Designing a minibinder against an Omnitrophica FeS-binding protein

How can a small protein hold on to both the edge of a β-strand and the side of a helix? The strand offers backbone groups for hydrogen bonding, while the surface around it mixes greasy, aromatic and polar side chains. This is the problem posed by a site on an FeS-binding protein from an Omnitrophica bacterium.

The target sequence, which may be one domain of the protein: MKLKVELTFPGQLKDEPIIYHIGQKYNIIPNIIEASFSTKTGWALLVLEGEQAEIDKALEFVRNKNIGINVVGNV

The starting minibinder, 89 residues long: SNASPYVILEGFTPSEIRNIFVNIFGPYIYNYLKEQGVDPDDYDEFSEAFDDLFESRAEELGVDLNDLDELEKFLEKFLEPPFRVEIRR

Predicted starting complex, target first:
């Protein structure tokens, strides 16, 4: 499946390799549509591609990092 | 969807940009570096290998990685397919 999501990173977490880890740990492809990072904030629009169960696990990991998640919809 | 990804990086040094680039684009080359014997489960090993590839490619092309304009153009062509990258002060 393909799920379009918007992630909003708090300041210091923009340098933590979150996108790297969700792709590596959960057997999903974090396709980048757009991203914008500054020294204070980070924002990414992704299409997560993989099995629904793996995507759900990845989103739970991201949520536990206090990263803002907006599910735009299925693609 | 065939639109090229678009990435904006604002207010970073060249070194900071390279670290961010490993984070967001590392997933695009897991298999390539894994075939070279690099373990993607070890982020430190992976990021070092990514940096070596990055520096080797820059040397081949005569790119100054400390010049933001040169770095911007280099990043756009580092991966296949090309990404759109904009570096802002």
């Amino acid at each position: 499946m393909k799920l379009k999501v918007e992630l909003t990173f708090p300041g210091q977490l923009k340098d933590e390799p979150i996108i790297y880890h969700i792709g590596q740990k959960y057997n999903i492809i974090p396709n980048i549509i757009e991203a914008s990072f500054s020294t204070k904030t980070g924002w990414a629009l992704l299409v997560l591609e993989g099995e629904q169960a793996e995507i759900d696990k990845a989103l739970e990991f991201v949520r536990n990092k206090n990263i803002g998640i907006n599910v735009v919809g299925n693609v | 969807s065939n639109a090229s990804p678009y990435v904006i990086l604002e207010g970073f040094t060249p070194s900071e940009i390279r670290n961010i680039f490993v984070n967001i684009f590392g997933p695009y080359i897991y298999n390539y570096l894994k075939e070279q014997g690099v373990d993607p489960d070890d982020y430190d090993e992976f990021s070092e290998a990514f940096d070596d590839l990055f520096e080797s490619r820059a040397e081949e092309l005569g790119v100054d990685l400390n010049d933001l304009d040169e770095l911007e153009k280099f990043l756009e062509k580092f991966l296949e397919p090309p990404f759109r990258v904009e570096i802002r002060r």

At the outset, the binder's first strand pairs with the backbone of target I33, A35 and F37. Its first helix lies across both the strand and the helix of the target, and its second helix touches target Y20. Each design is made from the incumbent, the best design so far, and compared with it. All structures and changes in binding are computed predictions, and none is confirmed by measurement.

Relative to the starting design, is the Y6R, I24L, P27Y variant a tighter or a looser binder?

Prediction: Neither; affinity is about the same, and the start remains the incumbent. Binder R6 keeps the strand pairing. L24 trades target I32 for L13 and A35, while binder Y27 trades target I19 and Y20 for G23 and I29. Nearby, binder N23 loses hydrogen bonds to the target helix. Gains and losses may be cancelling.

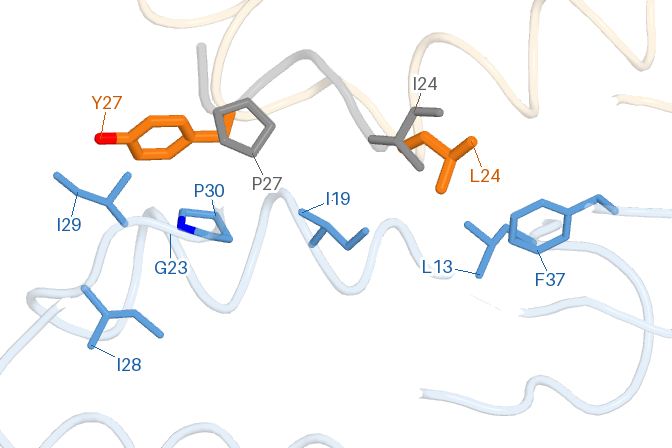
P27Y and I24L near target L13, I29, P30 and F37, with old side chains in gray, new ones in orange and target residues in blue. Each close-up shows one of several predicted models, with close polar atoms joined by dashes; the text follows the consensus of the predictions, so the two can differ.

In what direction, if any, would Y6L, E10I and N23V move binding?

Prediction: Downward, so the incumbent stays. Binder N23 hydrogen-bonds to the backbone of target I18, I19 and Y20, at the start of a helix. Valine has no polar side-chain group and keeps only the contact with target P17. That is a plausible cause, although binder L6 also loses its backbone bond to target I33.

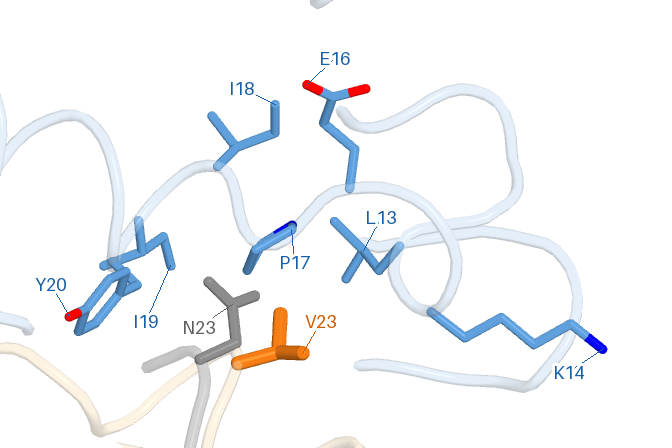
N23V beside target P17, I18, I19 and Y20.

Does the G11Q, Y43I, F46Y variant bind more tightly than the incumbent?

Prediction: No; binding is far weaker, and the design is dropped. In the incumbent, binder Y43 and F46 both rest against target Y20, and binder G11 grazes target T39. The variant cannot be placed reliably on the target, so there are no new contacts to explain the loss.

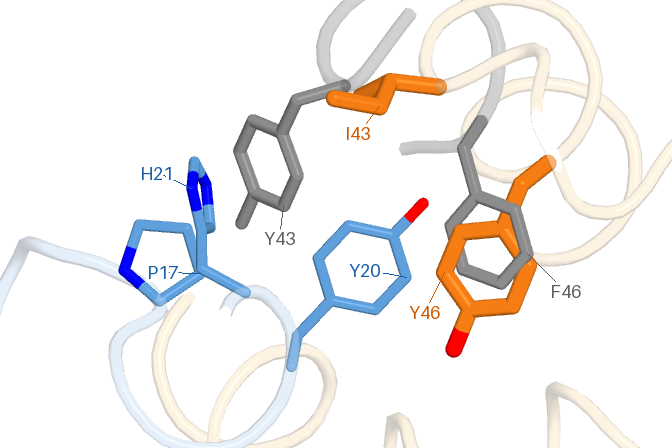
Y43I and F46Y with target P17, Y20 and H21.

Up, down, or flat: binding after Y6R, F12L and P82G?

Prediction: Up, and all three mutations enter the incumbent. Binder R6 keeps its backbone bonds and adds a salt bridge to target E34. The smaller L12 covers target F37, S38 and T39 as phenylalanine does, and binder I20 now reaches F37 too. Binder position 82 has no lasting contact before or after. The gain cannot be assigned to any one mutation.

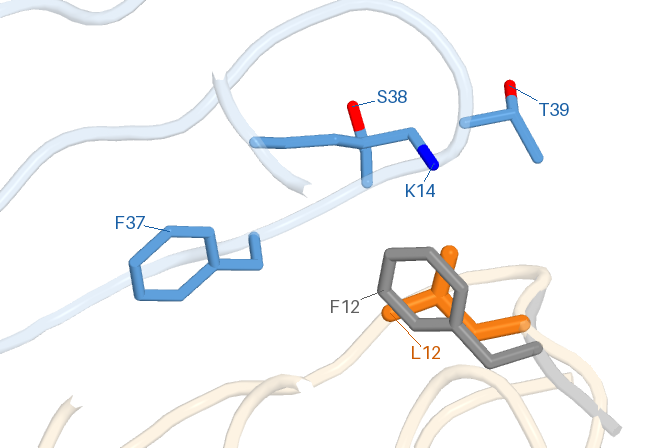
F12L beside target F37, S38 and T39.

Are P5R, V7I and F46W likely to hurt the interaction?

Prediction: Yes, they likely hurt it, and none is kept. Binder R5 adds a hydrogen bond to the backbone of target I32, while I7 and W46 keep their partners, target A35 and Y20. However, binder N23 loses a bond to the Y20 backbone. Perhaps the bulkier tryptophan disturbs that corner.

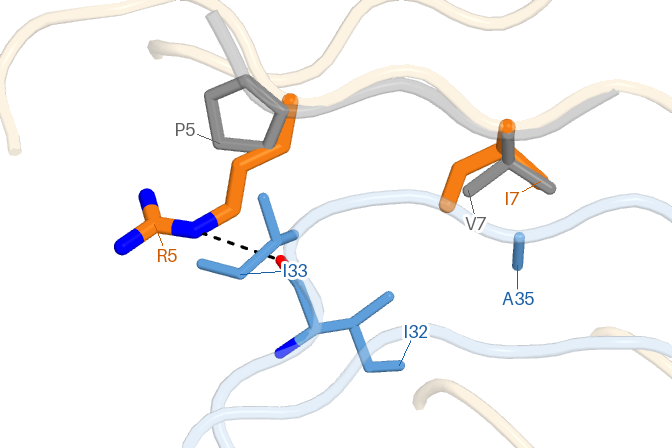
P5R and V7I with target I32, I33 and A35.

With V7I alone, is the design a tighter or a looser binder?

Prediction: Neither; it roughly matches the incumbent, so valine stays. Valine sits against target A35, whereas isoleucine only brushes target I32 and A35. This suggests that the previous loss involves P5R, F46W or the combination.

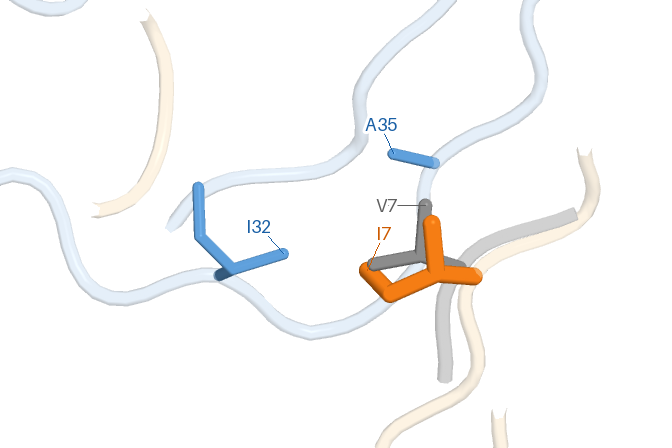
V7I beside target I32 and A35.

Which way, if any, would L12E, E16Y and P27S move binding?

Prediction: Downward, and the incumbent holds. Binder E12 gives up leucine's contacts with target F37, S38 and T39, and binder S27 only skims target Y20 and P30, where proline fits closely. Binder Y16 gains hydrogen bonds to target D15 and S38, but binder N23 loses bonds to the target helix. The new polar contacts apparently cannot repay these losses.

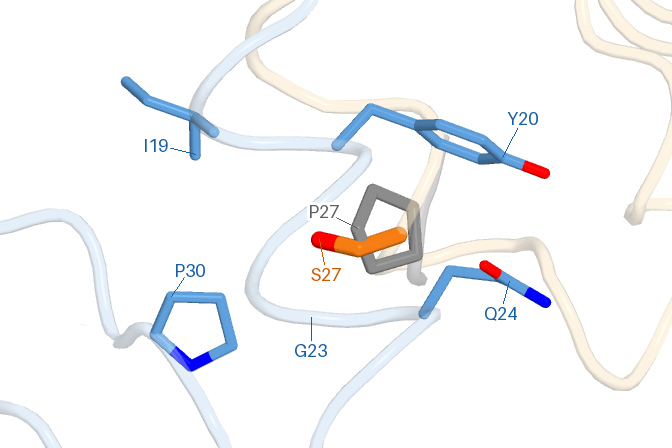
P27S near target Y20, G23 and P30.

Does the L12I variant bind more tightly than the incumbent?

Prediction: No; binding is weaker, and leucine stays. Isoleucine still touches target S38 and T39 but misses F37. The two side chains are equal in size and differ in where they branch, so shape probably matters here as well as greasiness.

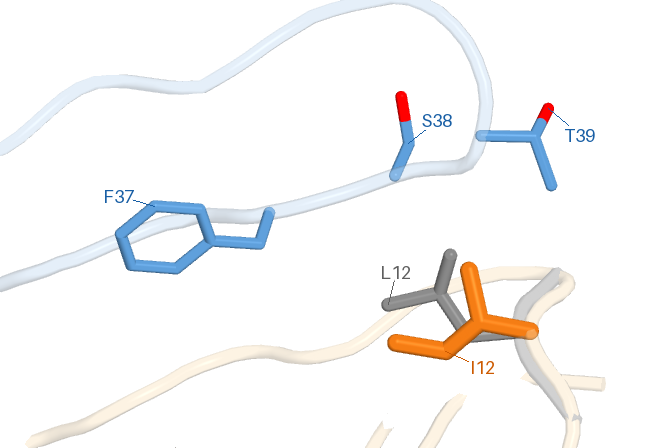
L12I with target F37, S38 and T39.

Is binding up, down, or flat after I24L alone?

Prediction: Up, making this the new incumbent. Leucine keeps the contacts with target I19 and F37 and adds I32, although binder L9 slips off F37. Branching farther from the backbone seems to suit this hydrophobic patch. The earlier design containing I24L shows no predicted gain, so its companion mutations or its different background may mask the benefit.

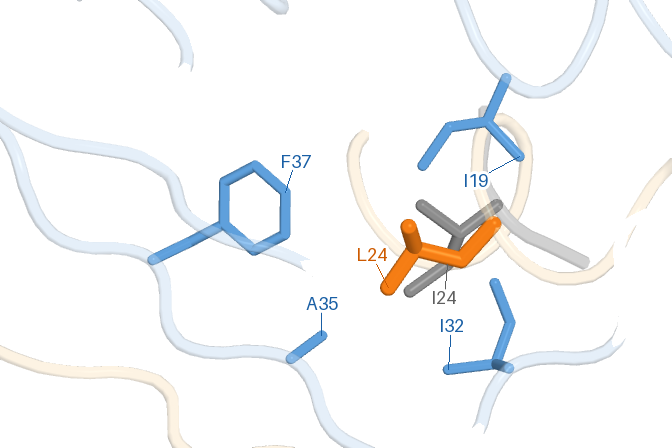
I24L among target I19, I32, A35 and F37.

Would L24E, Y28H and P40L be likely to harm the interaction?

Prediction: Yes, they likely harm it, and they are set aside. Binder E24 hydrogen-bonds to the backbone of target I18 and I19, but it leaves I32 and puts a charge among hydrophobic groups. It may also compete with binder N23, which loses bonds to that helix. Binder H28 lacks tyrosine's bond to the target I32 backbone, while binder L40 preserves proline's contacts.

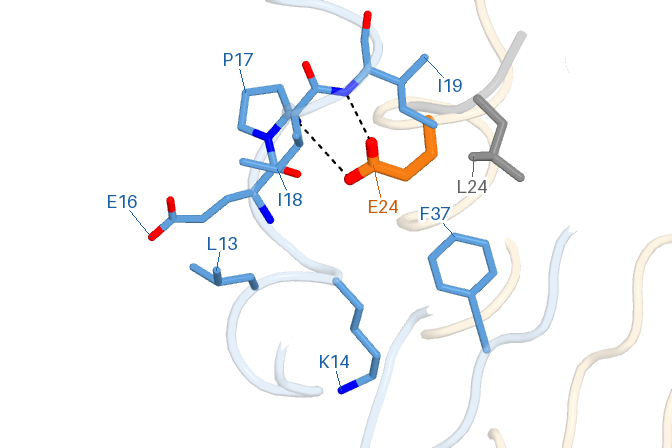
L24E near target I18, I19 and F37.

Is the L12T, V22M, D41N variant a tighter or a looser binder than the incumbent?

Prediction: Far looser, so nothing carries forward. None of the new residues stays in contact with the target. Binder position 12 lets go of target F37, S38 and T39, position 41 loses its hydrogen bond to target Q24, and binder N23 loses its bonds to target I19 and Y20. Losing several anchors together could explain the size of the drop.

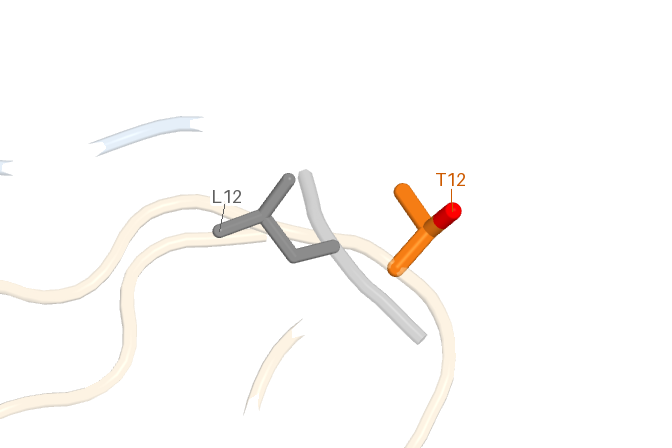
L12T, with the old binder laid onto the new pose and no target residue close enough to draw.

In what direction, if any, would Y30R move binding?

Prediction: Upward, and R30 joins the incumbent. Tyrosine lies against target Y20, G23 and Q24 and bonds to the backbone of Y20 and Q24. Arginine bonds instead to the backbone of target G23 and still touches Q24, against which binder D41 now also settles. A positive charge may suit the carbonyls near the end of this helix, though the contacts alone do not clearly explain the gain.

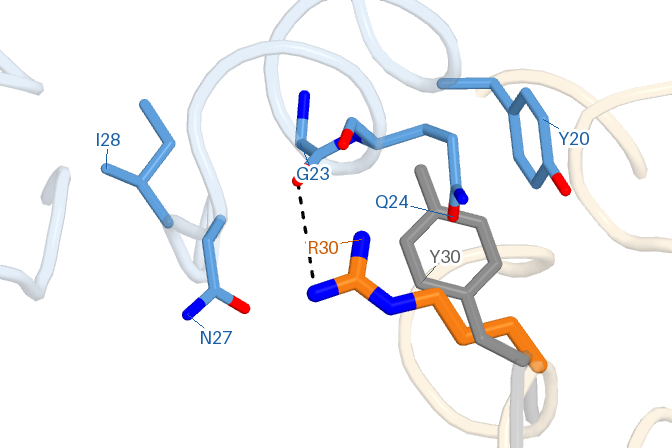
Y30R beside target Y20, G23 and Q24.

Does the E10D variant hold the target more tightly?

Prediction: No, binding is essentially unchanged, and glutamate stays. The shorter aspartate keeps the backbone bond to target F37 and adds a contact with S38. This position seems to work mainly through its backbone, which either acid supplies.

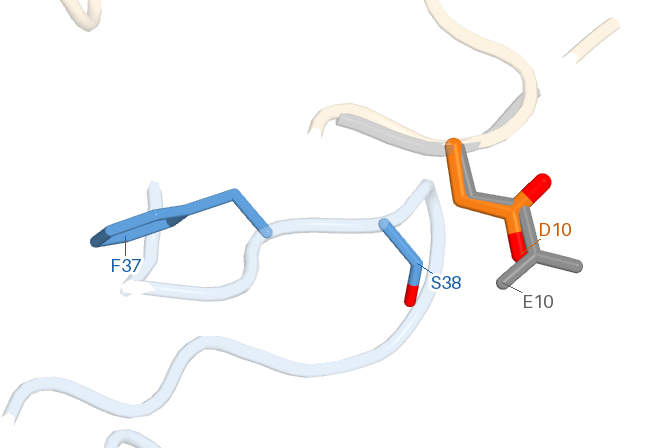
E10D with target F37 and S38.

Up, down, or flat: binding after P5I?

Prediction: Down, so proline is retained. Proline rests on target I33, whereas isoleucine moves to I32. Binder F83 loses its own contact with that residue, and binder Y28 comes away from target N31. Isoleucine may be displacing useful neighbours.

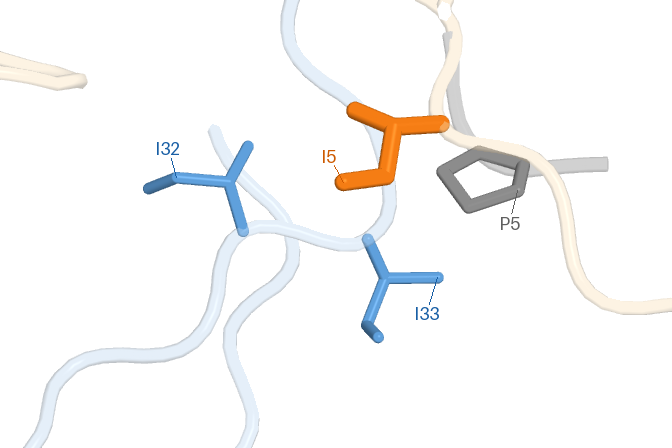
P5I beside target I32 and I33.

Is R6K likely to hurt the interaction?

Prediction: No, it probably stays the same, and the incumbent keeps arginine. Lysine preserves the positive charge and the backbone bonds to target I33 and A35, but loses arginine's contact with target E34. That contact, no longer a salt bridge in the incumbent, appears to contribute little.

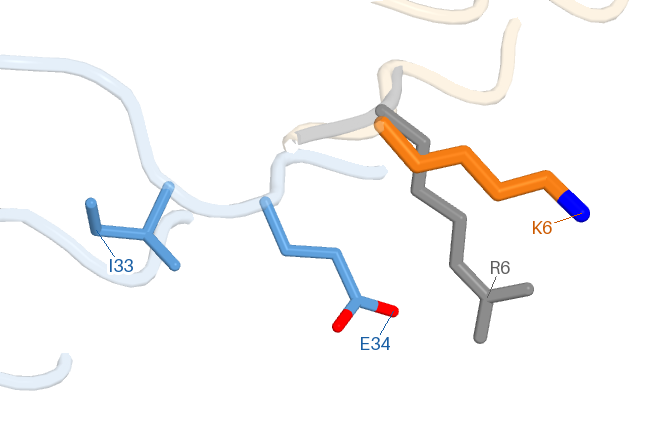
R6K with target I33 and E34.

Is the R6Y, G11N, F46E variant a tighter or a looser binder?

Prediction: Far looser, and it is discarded. Binder Y6 keeps the strand pairing but leaves target E34, and binder N11 leans on target T39. Binder E46 touches and hydrogen-bonds to target Y20, but offers it no aromatic ring. Elsewhere, binder P27 and Y28 lose contacts, and binder E16 pairs with target K14 while nearing the like charge of D15. This design and the one that cannot be placed both replace G11 and F46, so either residue may be important.

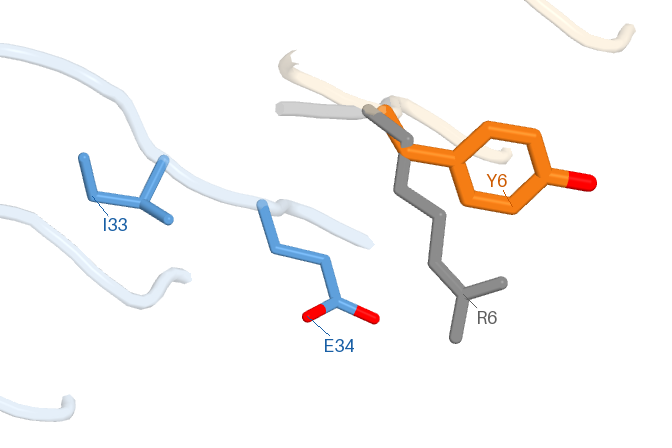
R6Y with target I33 and E34.

The best design overall carries Y6R, F12L, I24L, Y30R and P82G, and is predicted to bind far better than the start.

Its sequence: SNASPRVILEGLTPSEIRNIFVNLFGPYIRNYLKEQGVDPDDYDEFSEAFDDLFESRAEELGVDLNDLDELEKFLEKFLEPGFRVEIRR

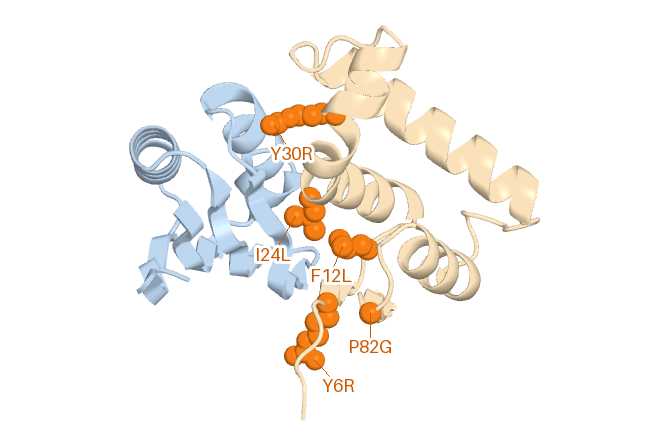
The final complex, with the target in pale blue, the binder in pale orange and the side chains that differ from the start as orange spheres.

What does this target want? The predictions favor a binder strand whose positions 6, 8 and 10 pair with the backbone of target I33, A35 and F37, with conservative changes tolerated at binder positions 6, 7 and 10. Around target F37 and I32 they favor hydrophobic side chains of a particular shape: leucine over isoleucine at both 12 and 24 of the binder. Along the target helix they favor arginine at binder position 30, in a design that keeps asparagine at 23 for backbone hydrogen bonds, aspartate at 41 for target Q24, and aromatic rings at 43 and 46 for target Y20.

The predictions also favor proline over isoleucine at binder position 5. With less certainty, because these mutations come in groups, they argue against polar or charged residues at 12 and 24, against replacing G11 or F46, and against changes that pull binder N23 or Y28 away from the target backbone.